# Mutations of a nanobody directed at a Clostridium phage XkdN-like protein

Target, the phage XkdN-like protein: MNLVEQLLKIDAGKIEVPSREVKLKLAKLGNMEITFKCNAISMERYNEIQERVLQVDKKGNIQGFATAQAKIETVLAGVPELRSEELMKHFKAPTPKELMNKIFLPGEVDILADTVTEISGVESTNKKEDIKNS

Starting nanobody, 119 residues: QVQLQESGGGLVQPGGSLRLSCAASGFTFRNYIDSWVRQAPGEGREWVSSIRGTTGRTYYADSVKGRFTIARDNVKNTLYLLMDSLKSDDTAVYYCARMDLVRFNPLSWGQGTQVTVSS

The two are predicted to dock like this:
């Protein structure tokens, strides 16, 4: 069976995005344990986030890297419930970025961003010795 | 965590050339931006040049355009800065740095190599 024949057997309505549940105890919220469903993001969305991390001035010079913003955007892309206007109103946050900064510690954002990145399948490495050597 | 080590600095006359190297070892994702950054005595750090690890797209500060060339050997996992037409203003410690574009970890920095342009 060739590649085309194999793909044609797939029900187009059953295309699913990988997801993973993550439980976090949110320190700013009294260590309440909340479960987040993290969804994989598209390569297009991932590339957009990567391009915005470069802080480029009007002369084309790189001024720095907005890594904290990139992690927040990754979480918002993979956990779309965090864009809820109801949540923003409740926490008096005018943007999803401000909501994120109000309810999460940086390390909690890292866990969610790493999860979204991992399940999106965008990781690859240059390291050859990563098999047995510790 | 990637480890970076610069080499190739030294003393040269104005108009001379040098090639700096930055060897990368340890764990690293393939999707990154490598940069050269320099610091002259008593000054802040100045960005010089960058290259994307996978695409090879290059970026140069106006002060070095046409004189410096950034390059990467992916087989050797080594970053280069080819410096031509050196001027006294290029005197600085040159550092390499890597920005991970997968998880956006903090920059990894080398220890630096001294370049001195003096007659």
């Amino acid at each position: 069976m060739n590649l085309v024949e194999q793909l044609l057997k797939i029900d187009a309505g059953k295309i699913e995005v990988p997801s993973r549940e993550v439980k976090l105890k949110l320190a700013k919220l009294g260590n309440m344990e909340i479960t987040f469903k993290c969804n994989a993001i598209s390569m297009e969305r991932y590339n957009e986030i990567q391009e915005r991390v470069l802080q480029v001035d009007k002369k084309g010079n790189i001024q720095g890297f907005a890594t904290a913003q990139a992690k927040i955007e990754t979480v918002l892309a993979g956990v779309p419930e965090l864009r809820s206007e109801e949540l923003m109103k409740h926490f008096k946050a005018p943007t999803p970025k401000e909501l994120m900064n109000k309810i999460f510690l940086p390390g909690e954002v890292d866990i969610l961003a790493d999860t979204v990145t991992e399940i999106s399948g965008v990781e690859s490495t240059n390291k050859k010795e990563d098999i047995k050597n510790s | 965590q990637v480890q970076l080590q610069e080499s190739g600095g030294g003393l040269v006359q104005p108009g001379g050339s040098l090639r700096l190297s930055c060897a990368a070892s340890g764990f690293t994702f393939r999707n990154y931006i490598d940069s050269w950054v320099r610091q002259a005595p008593g000054e802040g750090r100045e960005w010089v040049s960058s290259i994307r690890g996978t695409t090879g797209r290059t970026y140069y500060a106006d002060s070095v355009k046409g004189r410096f060339t950034i390059a990467r050997d992916n087989v050797k996992n080594t970053l280069y800065l080819l410096m031509d037409s050196l001027k006294s203003d290029d005197t600085a410690v040159y550092y390499c740095a890597r920005m991970d574009l997968v998880r956006f970890n903090p920059l990894s920095w080398g220890q630096g190599t001294q370049v001195t342009v003096s007659s």

The site comprised a largely hydrophobic surface of helix and strand residues, flanked by polar and acidic groups. In the starting nanobody, Phe104 of CDR3 lay among target Ile49, Val53, Thr67, Ala70 and Lys71, while Arg103 paired with target Asp114 and Glu123. CDR1 ran along target residues 123 to 127, and nanobody Trp47 and Tyr59 met target Ile62.

Residues are numbered sequentially along each chain, without an antibody numbering scheme, and all mutations were in the nanobody. Every structure and change in binding described here was computed, and none was measured.

## Asparagine in place of Leu101

Our model estimated that asparagine in place of Leu101 greatly diminished binding. This CDR3 leucine had rested against target Gln50, its backbone hydrogen-bonded to target Tyr46 and Gln50. The mutant could not be placed reliably, so the contacts did not explain the penalty.

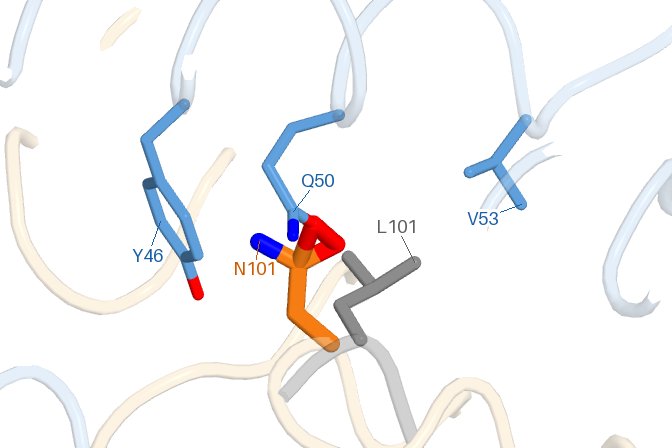
Asparagine in place of Leu101 near target Tyr46, Gln50 and Val53, with the old side chain gray, the new one orange and target residues blue. These views use one predicted model apiece and draw its polar contacts as dashes; the description keeps to bonds found in a majority of the models.

## Tyrosine in place of Ser50

Our calculations indicated that tyrosine in place of Ser50 strongly disfavored complex formation. The small CDR2 serine had only grazed target Ile62. An aromatic ring may have been too bulky there, although no dependable structure was obtained to show it.

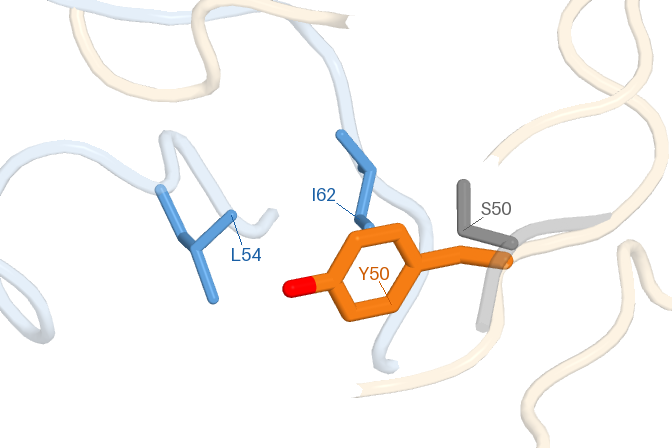
Tyrosine in place of Ser50, overlaid on the earlier pose near target Leu54 and Ile62.

## Phenylalanine in place of Tyr32, asparagine in place of Leu101

The nanobody carrying phenylalanine in place of Tyr32 and asparagine in place of Leu101 was predicted to underperform the starting design. Tyr32 in CDR1 had made no stable target contact, whereas Leu101 had engaged target Tyr46 and Gln50. The mutant's pose was uncertain, but the earlier single mutant pointed to Asn101 as the likelier cause.

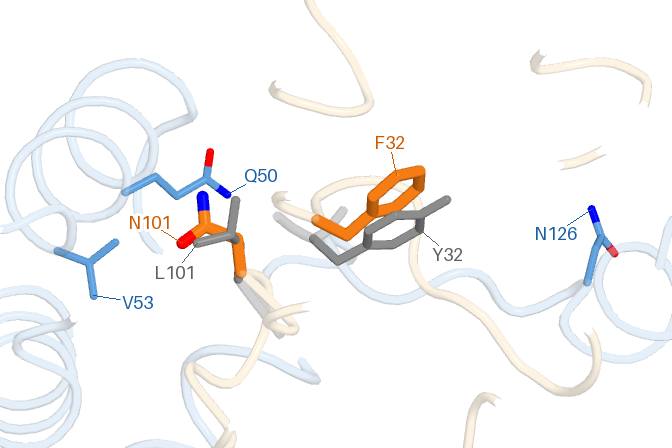
Asparagine in place of Leu101 and phenylalanine in place of Tyr32, with target Gln50, Val53 and Asn126.

## Phenylalanine in place of Tyr32

With only phenylalanine in place of Tyr32, computed binding was about equal to that of the starting design. Neither ring held a lasting contact with the target, suggesting that the hydroxyl was dispensable. Nanobody Arg30 lost a hydrogen bond to the backbone of target Thr125 at no evident cost. The mutation was not kept.

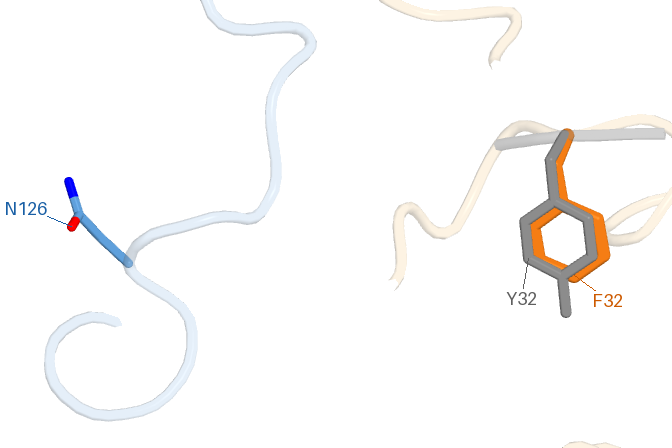
Phenylalanine in place of Tyr32, near target Asn126.

## Histidine in place of Gly26, tyrosine in place of Arg30, valine in place of Tyr59

Modelling histidine in place of Gly26, tyrosine in place of Arg30 and valine in place of Tyr59 suggested much poorer binding. In CDR1, Gly26 had lacked a steady partner, while Arg30 had hydrogen-bonded to the target backbone at Ser124 and Thr125. Tyr59 in CDR2 had covered target Leu54 and Ile62, which a shorter valine might not reach. No reliable pose emerged, and the loss could not be assigned to one mutation.

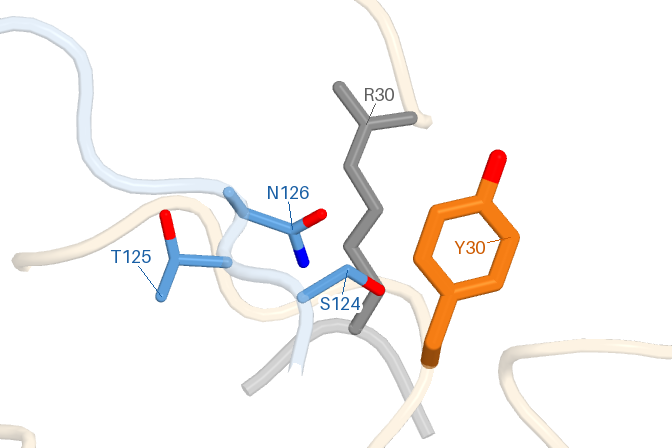
Tyrosine in place of Arg30, overlaid on the earlier pose near target Ser124, Thr125 and Asn126.

## Histidine in place of Phe27, tyrosine in place of Arg52

Our model estimated that histidine in place of Phe27 and tyrosine in place of Arg52 together boosted binding. Arg52 in CDR2 had merely brushed target Gln50, whereas the tyrosine lay against target Glu51 and hydrogen-bonded to its backbone. His27 gave up the phenylalanine's contacts with target Thr125 and Lys127, and nanobody Arg30 lost its hydrogen bonds to target Ser124 and Thr125.

Meanwhile, nanobody Trp47 gained contact with target Gly64 and Phe65, and nanobody Tyr59 with target Val56. The interface thus appeared to shift from CDR1 toward CDR2 and the framework, though neither mutation was tested alone. This mutant became the best design so far.

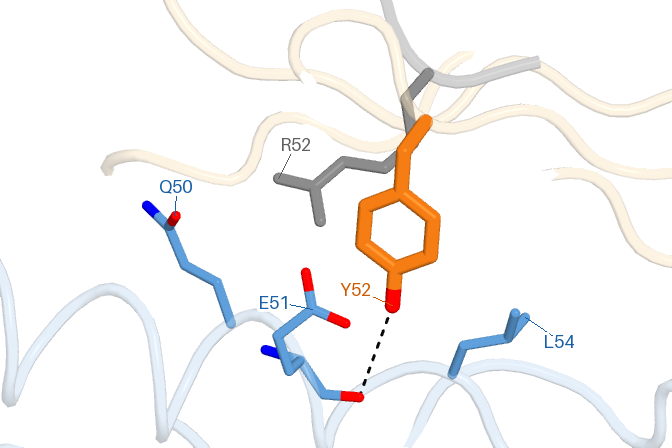
Tyrosine in place of Arg52, with target Gln50, Glu51 and Leu54.

## Arginine in place of Tyr52, asparagine in place of Leu101, proline in place of Leu107

Our calculations indicated that arginine in place of Tyr52, asparagine in place of Leu101 and proline in place of Leu107 jointly favored complex formation. The restored arginine kept the tyrosine's contacts with target Glu51, added a salt bridge to its carboxylate and hydrogen-bonded to the backbone of target Gln50. In CDR3, Asn101 and Pro107 preserved the leucines' contacts with target Gln50 and Phe65, respectively.

Nanobody Met99 also reached target Val53, and nanobody Asn105 hydrogen-bonded to target Lys71, perhaps reflecting a reshaped loop. All three mutations were carried forward.

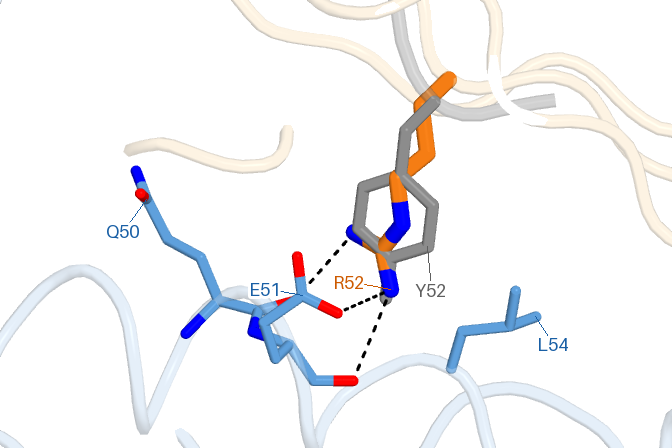
Arginine in place of Tyr52, with target Gln50, Glu51 and Leu54.

## Leucine in place of Phe104

The mutant carrying leucine in place of Phe104 was predicted to fall far short of the best design so far. The ring had occupied a pocket lined by target Tyr46, Ile49, Gln50, Val53, Thr67, Ala70 and Lys71. Leucine yielded no trustworthy pose, suggesting that hydrophobicity alone was insufficient.

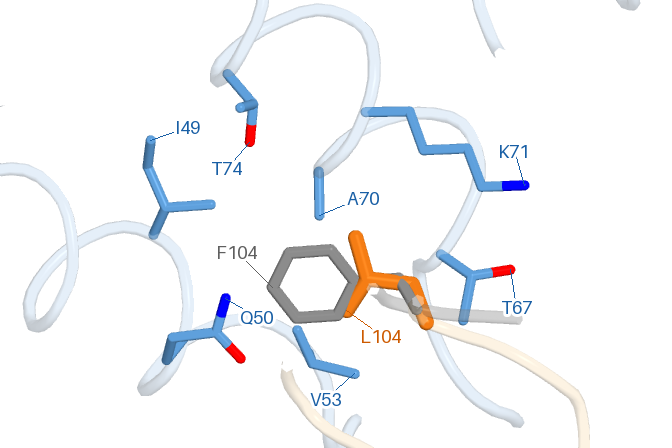
Leucine in place of Phe104, among target Ile49, Val53, Thr67, Ala70 and Lys71.

## Leucine in place of Asn101

With leucine in place of Asn101, computed binding was far worse than that of the best design so far. Leucine retained the contacts with target Gln50 and added a backbone hydrogen bond to target Tyr46. However, nanobody Arg52 lost its hydrogen bonds to the target backbone and its packing against target Glu51, so the cost may have been indirect. The starting design had preferred leucine, which implied that His27, Pro107 or both had reversed the preference.

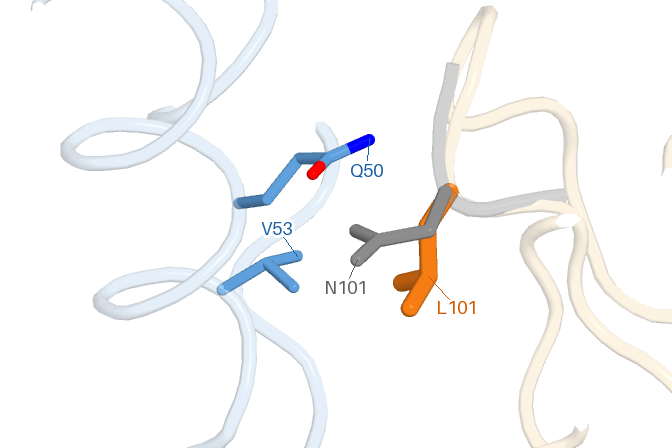
Leucine in place of Asn101, with target Gln50 and Val53.

## Lysine in place of Phe104

Modelling lysine in place of Phe104 suggested much poorer binding. The mutant could not be positioned with confidence. A flexible, charged side chain probably suited neither the nonpolar surface that the ring had covered nor the nearby charge of target Lys71.

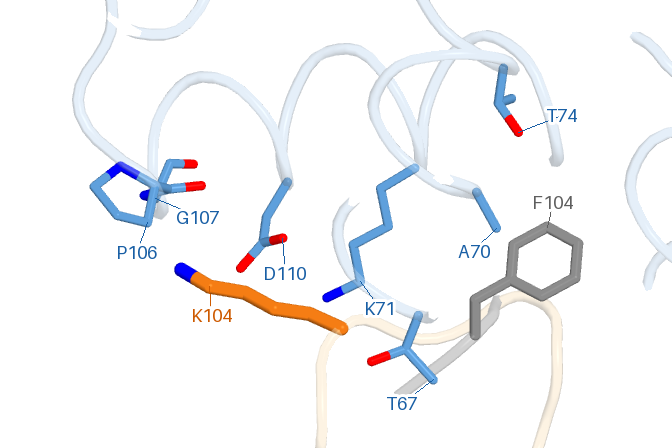
Lysine in place of Phe104, overlaid on the earlier pose near target Thr67, Ala70, Lys71 and Thr74.

## Serine in place of Gly53

Our model estimated that serine in place of Gly53 boosted binding. Neither residue at this CDR2 position made a persistent target contact, but nanobody Arg103 gained a salt bridge to target Glu118. Serine may have restrained the loop beside Arg52, although the local contacts offered no explanation. The mutation was carried forward.

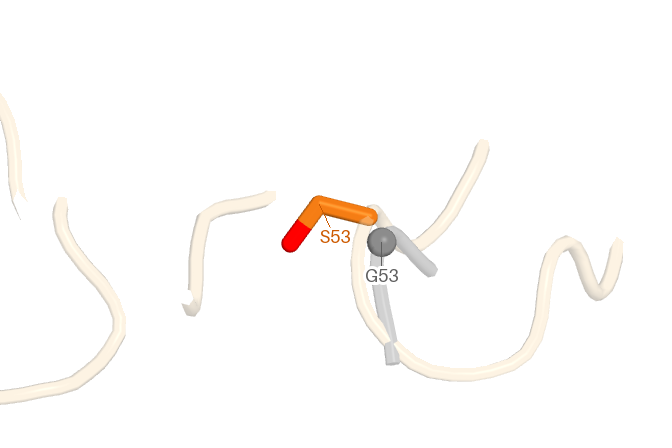
Serine in place of Gly53, with no target residue close enough to be drawn.

## Leucine in place of Phe104, with Ser53 present

Our calculations indicated that leucine in place of Phe104 strongly disfavored complex formation in this background too. Leucine touched target Thr67, Ala70 and Lys71 but missed target Tyr46, Ile49, Gln50 and Val53, apparently filling only one side of the pocket. Nanobody Arg103 lost its salt bridge to target Glu118, and a new one between nanobody Arg57 and target Glu51 did not compensate.

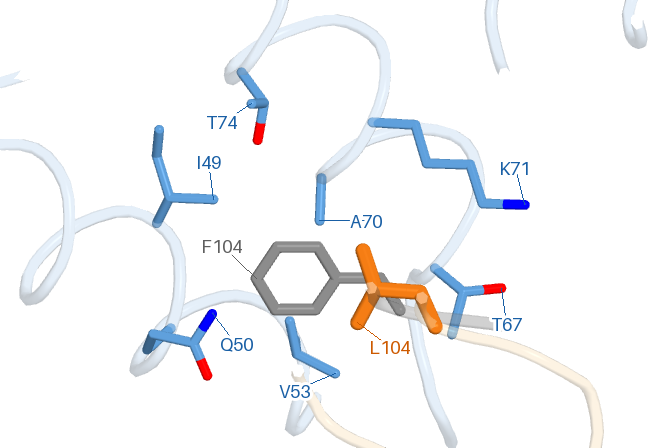
Leucine in place of Phe104, with target Ile49, Gln50, Val53, Thr67, Ala70 and Lys71.

## Leucine in place of Asn101, with Ser53 present

The mutant carrying leucine in place of Asn101 was predicted to underperform the best design so far by a wide margin. Contacts with target Gln50 were unchanged. Nanobody Trp47, however, left target Gly64 and Phe65, and nanobody Arg52 lost its hydrogen bond to the backbone of target Glu51, again suggesting an indirect effect.

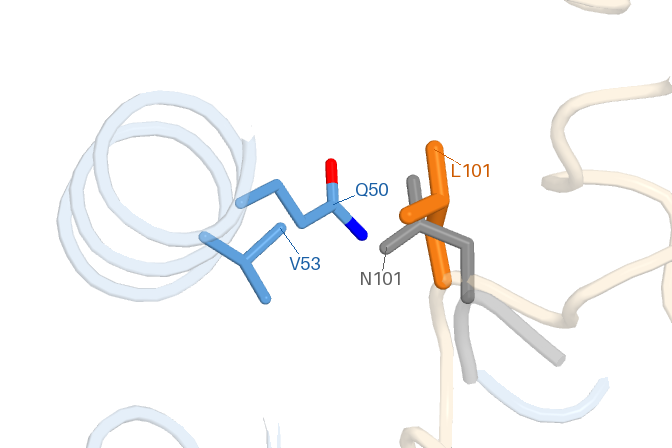
Leucine in place of Asn101, beside target Gln50 and Val53.

## Glycine in place of Phe104

With glycine in place of Phe104, expected binding was far weaker than that of the best design so far. No convincing pose was found. Removing the side chain presumably emptied the pocket and may also have loosened CDR3.

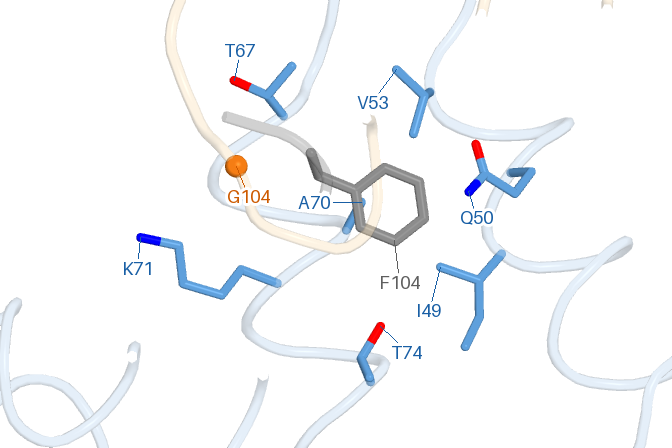
Glycine in place of Phe104, with target Ile49, Val53, Thr67, Ala70 and Lys71.

## Phenylalanine in place of Arg30, leucine in place of Phe104

Modelling phenylalanine in place of Arg30 with leucine in place of Phe104 suggested much poorer binding. Arg30 had no stable partner in this background, whereas Phe30 lay against target Ser124 and Thr125 and formed a backbone hydrogen bond with the former. Leu104 lost the ring's contacts with target Tyr46, Ile49 and Gln50. Given its effect alone, the leucine probably accounted for the decline.

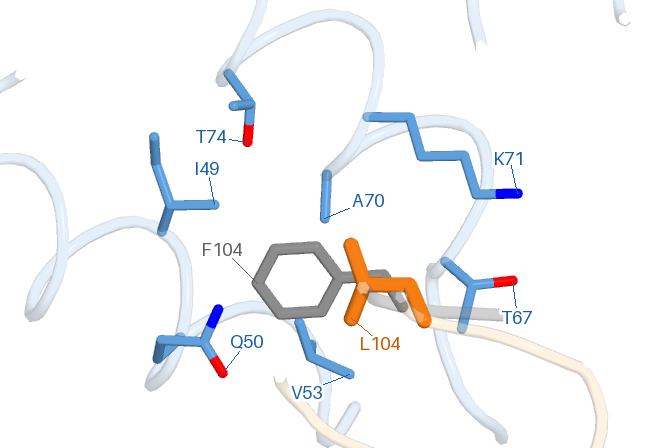
Leucine in place of Phe104, near target Ile49, Gln50, Val53, Thr67, Ala70 and Lys71.

## Phenylalanine in place of His27, serine in place of Phe29, lysine in place of Arg52

Our model estimated that phenylalanine in place of His27, serine in place of Phe29 and lysine in place of Arg52 together diminished binding. His27 had skimmed target Ile131, and Phe27 instead met target Asn126. Ser29 lost the ring's packing against target Glu123 and Asp130. Lys52 kept the salt bridge to target Glu51 but not the hydrogen bonds to the target backbone, which arginine's broader head group is better equipped to make. The individual effects were not separated.

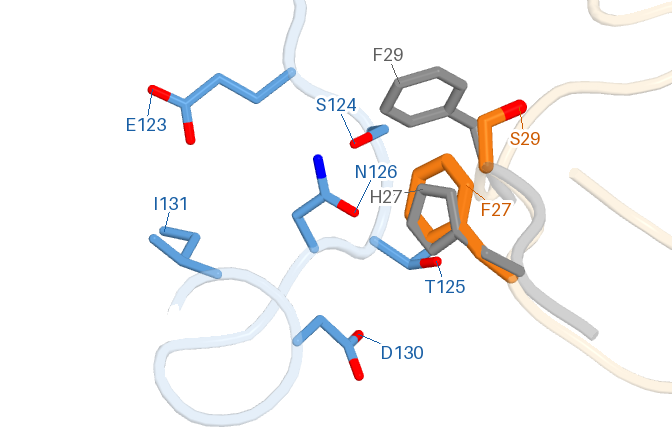
Phenylalanine in place of His27 and serine in place of Phe29, with target Glu123, Thr125, Asn126, Asp130 and Ile131.

## The final design and the target's preferences

The best design overall differed from the start by His27, Ser53, Asn101 and Pro107. It was predicted to bind far better, with a confidently modelled interface.

Final sequence: QVQLQESGGGLVQPGGSLRLSCAASGHTFRNYIDSWVRQAPGEGREWVSSIRSTTGRTYYADSVKGRFTIARDNVKNTLYLLMDSLKSDDTAVYYCARMDNVRFNPPSWGQGTQVTVSS

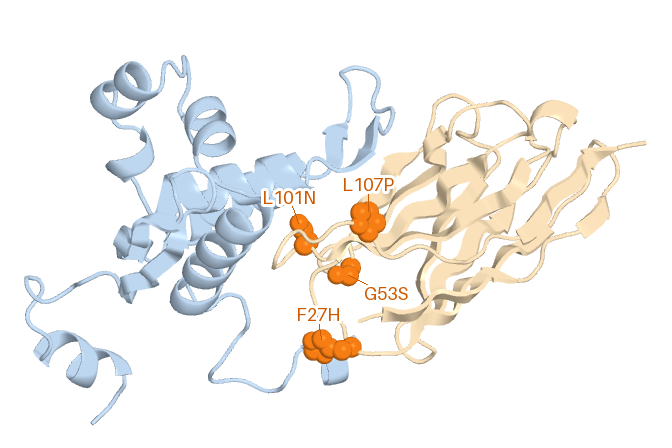
The final complex, with the target pale blue, the nanobody pale orange and side chains that differ from the start as orange spheres.

The predictions favored an interface built around CDR3, with phenylalanine at position 104 filling the helical pocket and Arg103 facing target Asp114, Glu118 and Glu123. In CDR2, they favored serine at 53 and designs in which Arg52 engaged both the charge and the backbone of target Glu51. Nonpolar and aromatic side chains at nanobody positions 33, 47, 59, 99 and 107 covered the target's strand surface, and Phe29 met target Glu123 and Asp130, although none of these positions was varied alone.

The predictions disfavored leucine, lysine or glycine at nanobody position 104 and tyrosine at 50. Position 101 depended on context: leucine was preferred in the starting design, but asparagine was strongly preferred once His27 and Pro107 were present.